Mutating a minibinder against a Rhodobacterales polyketide cyclase / dehydrase

The binder covers a largely hydrophobic groove between the strands and helices of its target, with several arginines and lysines along the rim. The target is a Rhodobacterales protein of the polyketide cyclase / dehydrase and lipid transport family. Binding has not been measured: every structure and outcome here comes from computational prediction.

Target sequence: MEFATSDDIEAPIEHVFDQVTDFATFERSIMRRGGDVERIAGGDAAVVGTKWHVKFLLRGAERSVNAEIGEVNKPTGLTIEITSKSADATMLIELIALSRARTRLNCKFVAKAKTIAAKVMFQSVRFSRQKSQAHFKSIVSGFAKDVETRYRG

Starting binder sequence: DAEIRAMLDEALSEYYLMAMIFPPARRGRGEGLSEEERDRAEREAVQRSFDRLERDINMDRAMRELREALRAAQ

Computed backbone of the complex, before any changes:
């Protein structure tokens, strides 16, 4: 299962990179949305190897994932490895400086199924690719707008 | 059928986490709301986003296909 999208942000690449690596803000966002997040490795200035265990409720059932920062190439990108018993996924974030004040954000999400249920689900997502891709794009675009807004004010 | 649905929901856990990390687009943010009211509104917005995705990917078909695949594996 694979999604990719691009968005341009009217902000310098260093600002955008600082926002995508602001892990404390992401932890707060998860908690605000009902998740329980525990940072289990890393944390100070070192971003590679930062690791979390996350739990959240979906339709009354608890879900559990681990996330880890895999690669960091400041200021141009990072990868996040996200794992569960059902699948392994990678979020790839690439930043391209278009000018001093403008950055292109490229995001790619790739997931590999580890169970029969995940294989069936990923095929269903592929069957509806146009709508599921649009959902991914809307999420990334929302983040991109927030990053731009925080830079300008 | 609850067991089949739970298995399918778990298959998207990584995508749901990614969607929880990125804030939804904030149109008409609840200025004047308490912190609790704002947090509830955000949780509800995330849930509505997931419900929309699940309708778009045809969860009913996925449930039928998983039930079939599990039966064939016996």

The binder has 74 residues and three helices. Helix 1 lies in the groove, helix 2 runs past target R32, R59 and H135, and helix 3 meets the target helix around V120. Each step mutates the reference, meaning the best binder so far, and is compared with it. At first the reference is the starting design.

The first step, E14->Q + Y15->A in helix 1, leaves predicted affinity about the same. Glutamine keeps the glutamate's hydrogen bond to target S84 and forms one to the backbone of target A87. Alanine gives up the tyrosine's packing on target F3, F109, H135, F136 and I139, along with its hydrogen bonds. The contacts do not explain why so large a loss is tolerated, though one mutation may offset the other. Neither is kept.

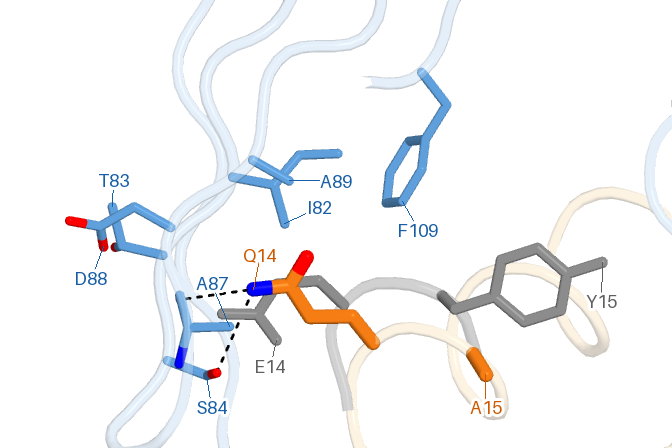
E14->Q + Y15->A near target I82, S84, A87 and F109, with old side chains gray, new ones orange and target residues blue. Here and below, any dashes link polar atoms that lie close in one sampled model; the text counts only contacts that most of the models share.

With V46->G + E54->K + R61->E, predicted affinity falls. Binder E54, in helix 2, forms a salt bridge with target R59, which a lysine of like charge cannot replace. In helix 3, glutamate loses the packing of binder R61 on target F127. Position 46 only grazes the target either way, but glycine may loosen its helix. Any of the three could contribute.

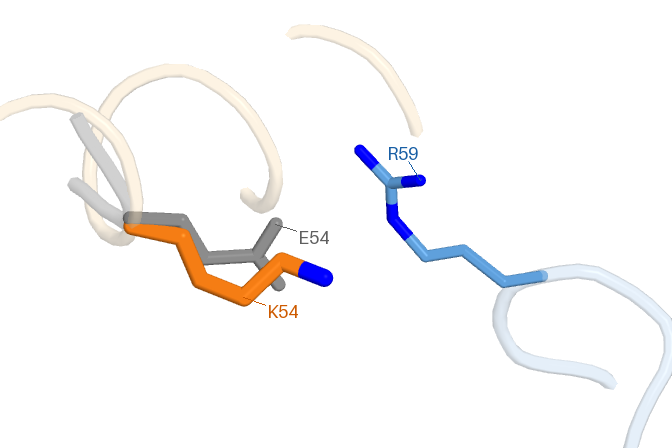
E54->K beside target R59.

On its own, I57->G is predicted to destabilize the complex. The isoleucine sits in the loop between helices 2 and 3, resting against target M121 and V125 while its backbone hydrogen-bonds to target S124. Glycine holds none of these contacts, which suggests that a hydrophobic side chain anchors the loop.

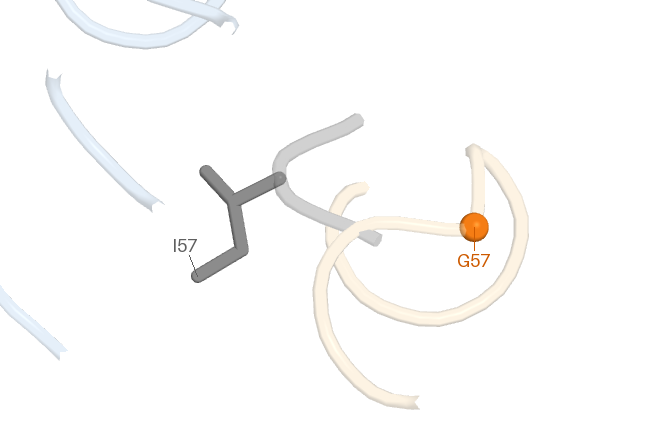
I57->G, with the old binder laid onto the new pose and no target residue close enough to draw.

Predicted affinity drops sharply for E14->R + M18->V + D56->L, and the model cannot place the binder reliably, so only the old contacts offer clues. Binder E14 and M18 face the target strands, the methionine against target M91 and F109, while binder D56 lies against target K131. A long cation may fit poorly at 14, and valine may be too short at 18.

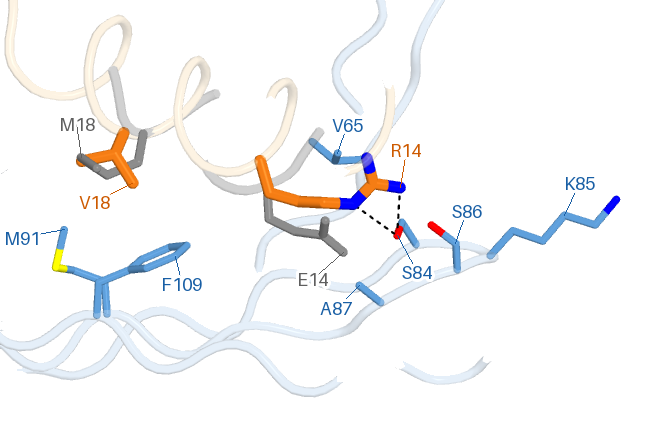
E14->R + M18->V among target S84, K85, M91 and F109.

M20->I + L66->W has a strongly negative predicted effect and yields no dependable structure. In the reference, binder M20 nestles among target I30, R33 and F56, and binder L66 covers target I116, A117 and V120. A branched isoleucine may not follow the methionine's path, and tryptophan is much bulkier than leucine.

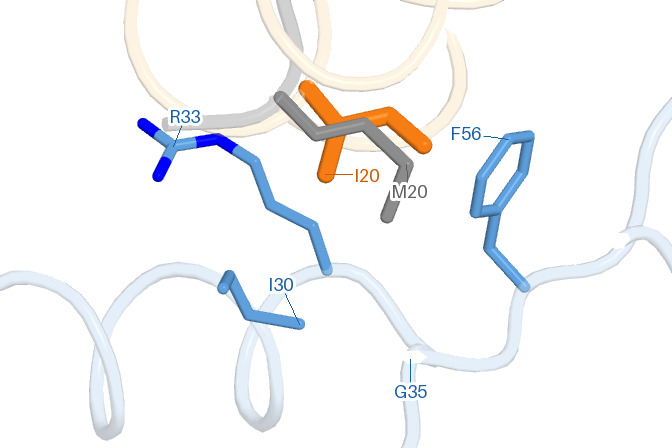
M20->I with target I30, R33 and F56.

For R26->Y + R61->E + L66->F, predicted affinity is lower. Tyrosine loses the salt bridge from binder R26, in the loop after helix 1, to target D146. Glutamate at 61 again loses target F127. Phenylalanine touches the same target residues as the leucine did, so the lost arginine contacts are the more visible explanation.

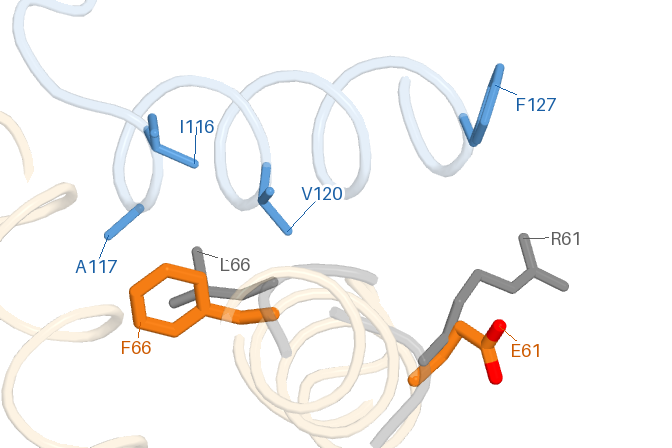
L66->F + R61->E facing target I116, A117, V120 and F127.

Next, E10->A + A11->L + A62->N decreases predicted affinity steeply, leaving the pose uncertain. Alanine cannot supply the salt bridge between binder E10 and target K85. Binder A11 fits against target A118 and M121, where leucine may find too little room. Binder A62 has only a glancing contact to lose.

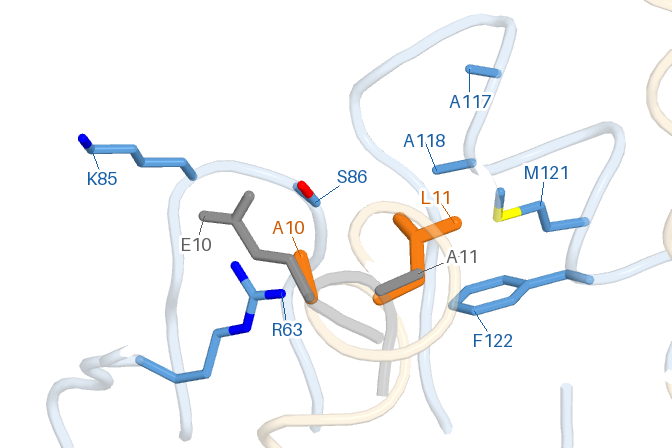
A11->L + E10->A near target R63, K85, A118 and M121.

The predicted effect of E14->A + M18->P + R26->P is negative. Alanine at 14 loses the hydrogen bonds to target S84 and touches target F122 instead. Proline at 18 still meets target M91 and F109 and adds F136, but may strain helix 1. Proline at 26 forfeits the salt bridge to target D146. These effects cannot be separated.

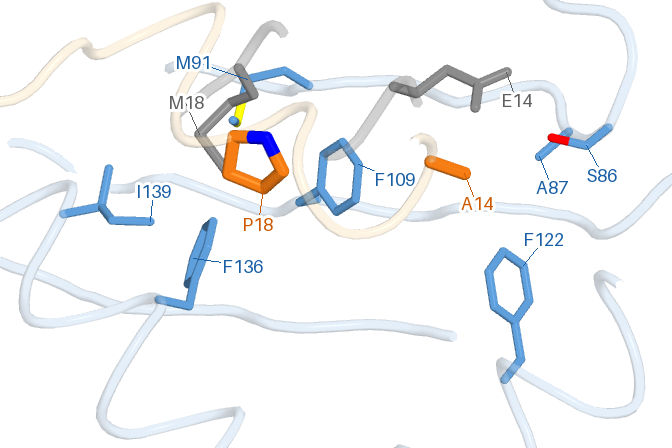
E14->A + M18->P with target A87, M91, F109, F122 and F136.

A11->M + A19->M + I21->K makes predicted affinity much lower, with no trustworthy pose to inspect. Position 11 is again enlarged next to target M121. Binder I21 lies against target F26 and I30, an oily setting where a lysine's charge is probably costly. The role of methionine at 19, where alanine only brushes target I139, is unknown.

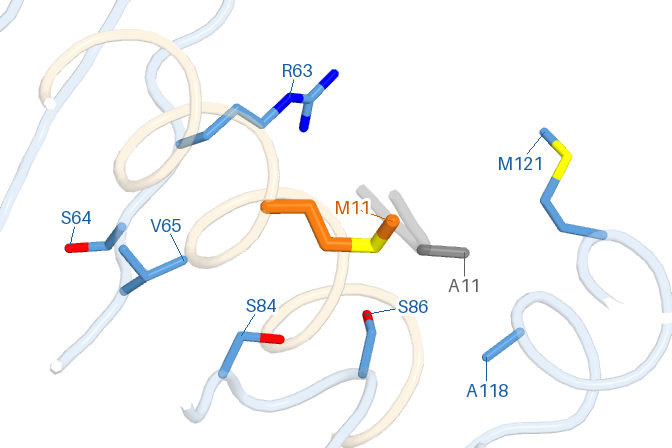
A11->M laid onto the earlier design's pose, near target S86, A118 and M121.

Predicted affinity decreases with R61->L + L66->W. Leucine loses target F127 and merely skims target S124, while tryptophan keeps the contacts with target I116, A117 and V120. Because the complex still forms with this tryptophan, the larger loss with M20->I + L66->W probably involves position 20.

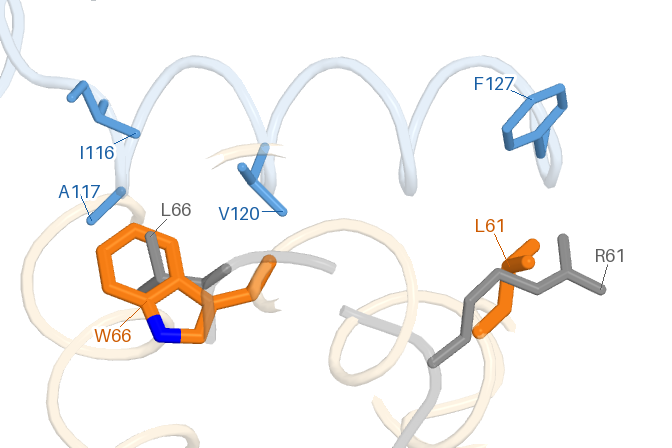
L66->W + R61->L facing target I116, A117, V120 and F127.

The single mutation P24->R leaves predicted affinity essentially unchanged. The loop proline lies at the edge of the interface, just reaching target R33 and D146. Arginine is similarly peripheral, brushing target R33 and I139 without forming a salt bridge. The starting design remains the reference.

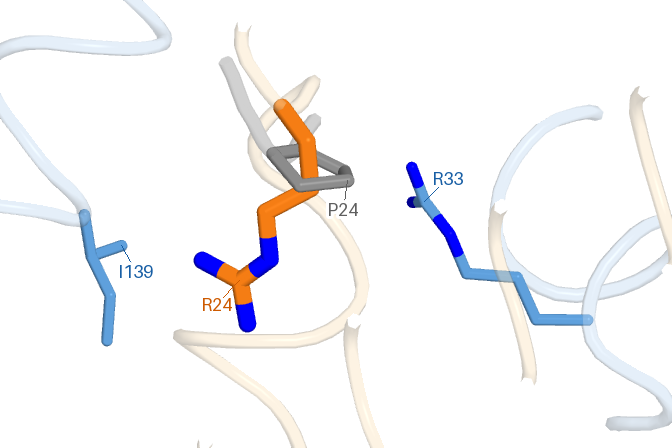
P24->R near target R33 and I139.

A11->R + F22->L + E42->L is predicted to destabilize the complex severely, and the binder's placement becomes unreliable. Leucine would fill less of the pocket that binder F22 occupies among target M91, I139, V140 and F143. Binder E42 can no longer pair with target R32. All three larger residues tried at 11 have now accompanied large losses, which suggests a tight site, although none was tested alone.

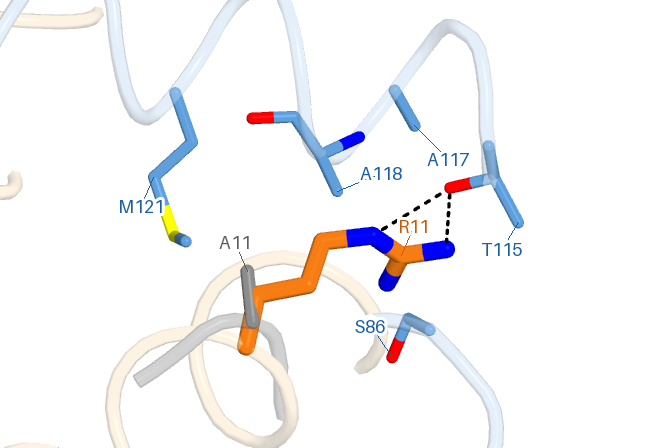
A11->R near target A117, A118 and M121.

With D9->I, predicted affinity rises. The aspartate in helix 1 lies against target L58 and forms a salt bridge with target R59, whereas isoleucine only lightly touches target R59 and R63. The pose shifts: binder L8 reaches target V120, binder S13 meets target R63, and binder E10 forms a salt bridge with that arginine. The gain may come from this reseating, or from isoleucine suiting a helix better than aspartate. This variant becomes the reference.

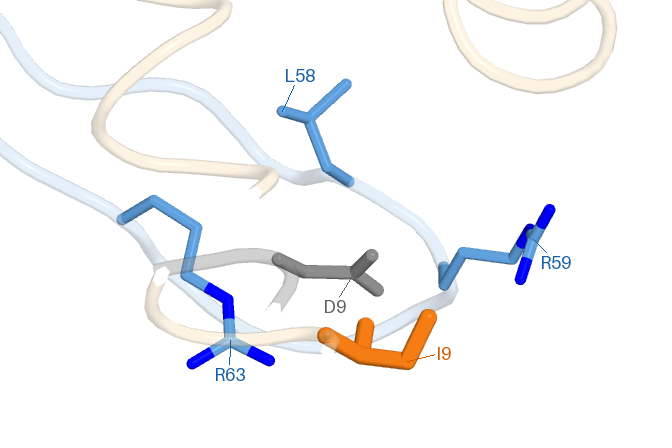
D9->I beside target L58, R59 and R63.

Y15->F + F50->W has a roughly neutral predicted effect. In the shifted pose, binder Y15 rests on target M1, F109, F122 and V125, and phenylalanine keeps all but F109. Tryptophan in helix 2 adds target L58 to the existing contact with target R59. The tyrosine hydroxyl appears dispensable here, and the reference stays as it is.

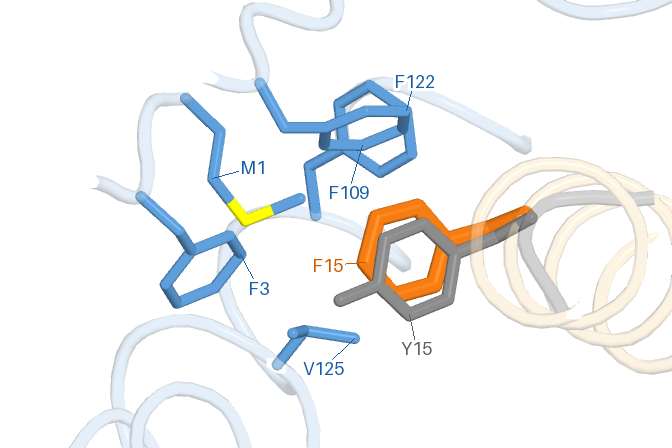
Y15->F among target M1, F109, F122 and V125.

Predicted affinity holds steady with A6->D. Neither alanine nor aspartate makes a lasting contact with the target from this spot early in helix 1, which fits the result. The mutation is not adopted at this step.

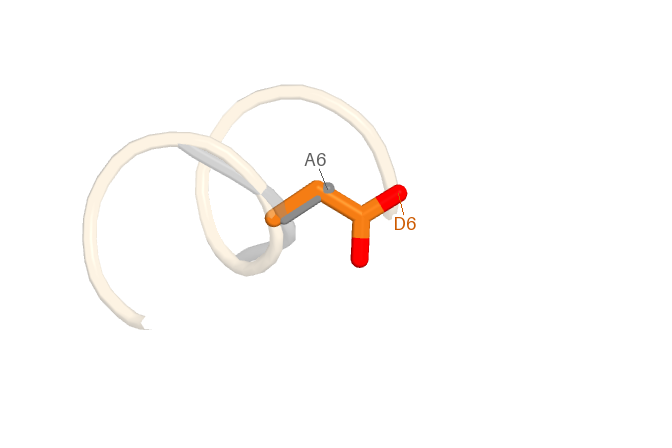
A6->D, with no target residue close enough to draw.

The combination A6->D + P23->Y + P24->R increases predicted affinity. Binder P23 rests on target F143; tyrosine instead lies against target R33 and I139, and its backbone hydrogen-bonds to target S29 and R33. Arginine at 24 now forms a salt bridge with target D146, hydrogen-bonds to target Q19 and lies along target T25 and F143, despite the nearby positive charge of target R150. Aspartate at 6 still touches nothing.

A6->D and P24->R each had little effect alone, the latter on an earlier reference, so P23->Y is probably involved. Replacing both prolines may free the loop to bring the arginine to its partner. All three mutations enter the reference.

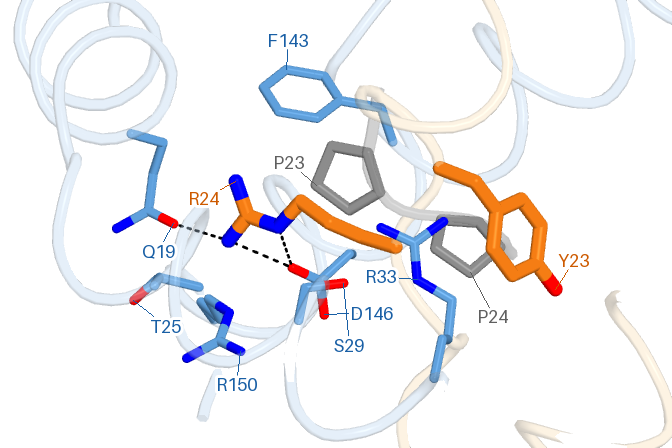
P24->R + P23->Y with target Q19, S29, R33, F143 and D146.

Under M20->K + E42->D + E54->R, predicted affinity falls a long way and no reliable complex emerges. Lysine brings a positive charge to where binder M20 touches target R33 and F56. Arginine at 54 replaces the salt bridge to target R59 with a likely repulsion. Aspartate keeps the charge of binder E42 near target R33 but shortens its reach.

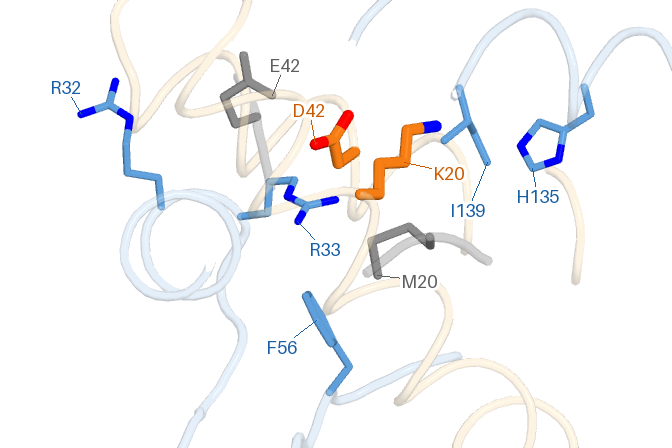
M20->K + E42->D laid onto the earlier design's pose, with target R32, R33 and F56.

The predicted effect of L17->P + E54->N + D56->N is strongly negative, and the pose is unresolved. Binder L17 lies against target F56 and V65, and a proline could both shrink that contact and bend helix 1. The asparagines remove the charges that pair binder E54 with target R59 and binder D56 with target K131.

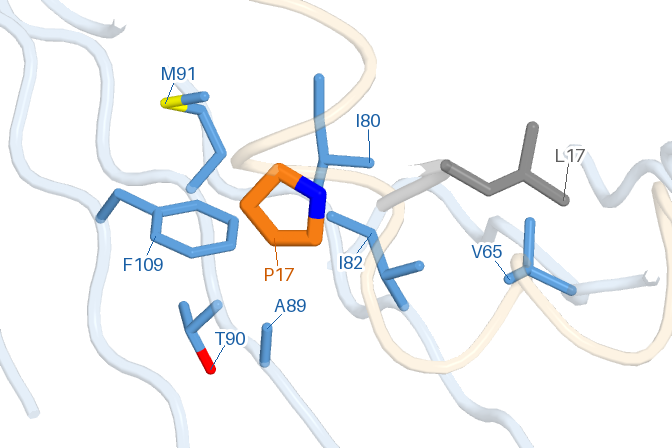
L17->P laid onto the earlier design's pose, near target V65, I80 and I82.

For E14->P + A19->L, predicted affinity is higher. Proline trades the glutamate's hydrogen bonds to target S84 and S86 for packing on target I82 and A87, and leucine makes firm contact with target I139, which alanine hardly reaches. The pose shifts again, pairing binder D6 with target R63 and bringing binder I9 against target L58. Added hydrophobic contact may outweigh proline's usual cost in a helix, but neither mutation can be credited alone. Both are kept.

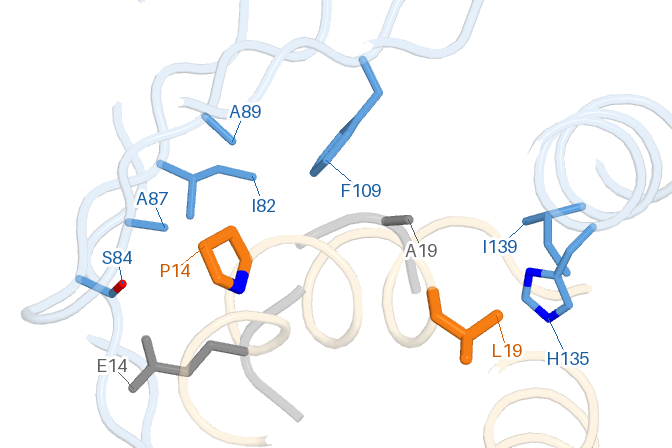
E14->P + A19->L, with the old binder laid onto the new pose, near target I82, S84, A87 and I139.

This design is the best of the run. It carries A6->D + D9->I + E14->P + A19->L + P23->Y + P24->R, and its predicted affinity is far higher than that of the starting binder.

Final binder sequence: DAEIRDMLIEALSPYYLMLMIFYRARRGRGEGLSEEERDRAEREAVQRSFDRLERDINMDRAMRELREALRAAQ

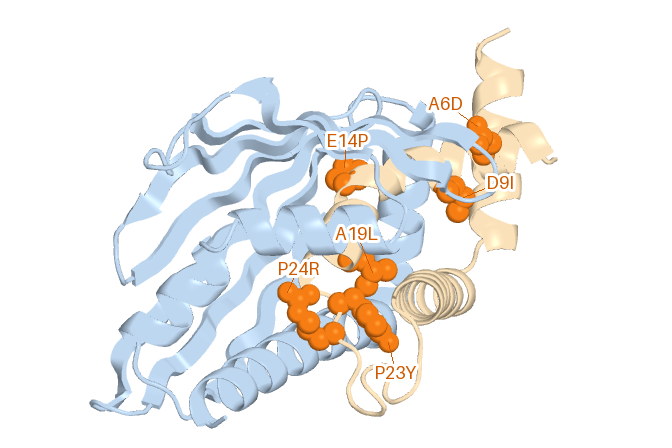
The whole final complex, with the target pale blue, the binder pale orange and side chains that differ from the start as orange spheres.

For this target, the predictions favor a hydrophobic helix 1 seated in the groove. In the final design, binder L17, M18, M20, I21 and F22 fill the space lined by target F26, I30, F56, M91 and F143, with binder L19 on target I139. A small residue is favored at 11, beside target A118 and M121. Isoleucine is preferred to aspartate at 9, and proline works at 14 alongside L19. Position 15 appears more tolerant than its contacts suggest. In the following loop, Y23 and R24 together reach target R33 and D146. Farther along, binder I57 supplies a hydrophobic anchor, and the predictions favor keeping R61 on target F127 and L66 on target V120.

At the rim, the predictions favor acidic binder residues facing basic target residues: E10 by R63, E42 by R32 and R33, E54 by R59, and D56 by K131. They disfavor enlarging position 11, placing lysine at 20 or 21, putting proline at 17 or 18, removing the side chain at 57, and losing the negative charge at 54. Of those warnings, only the one at 57 rests on a single mutation; the others are inferred from combinations.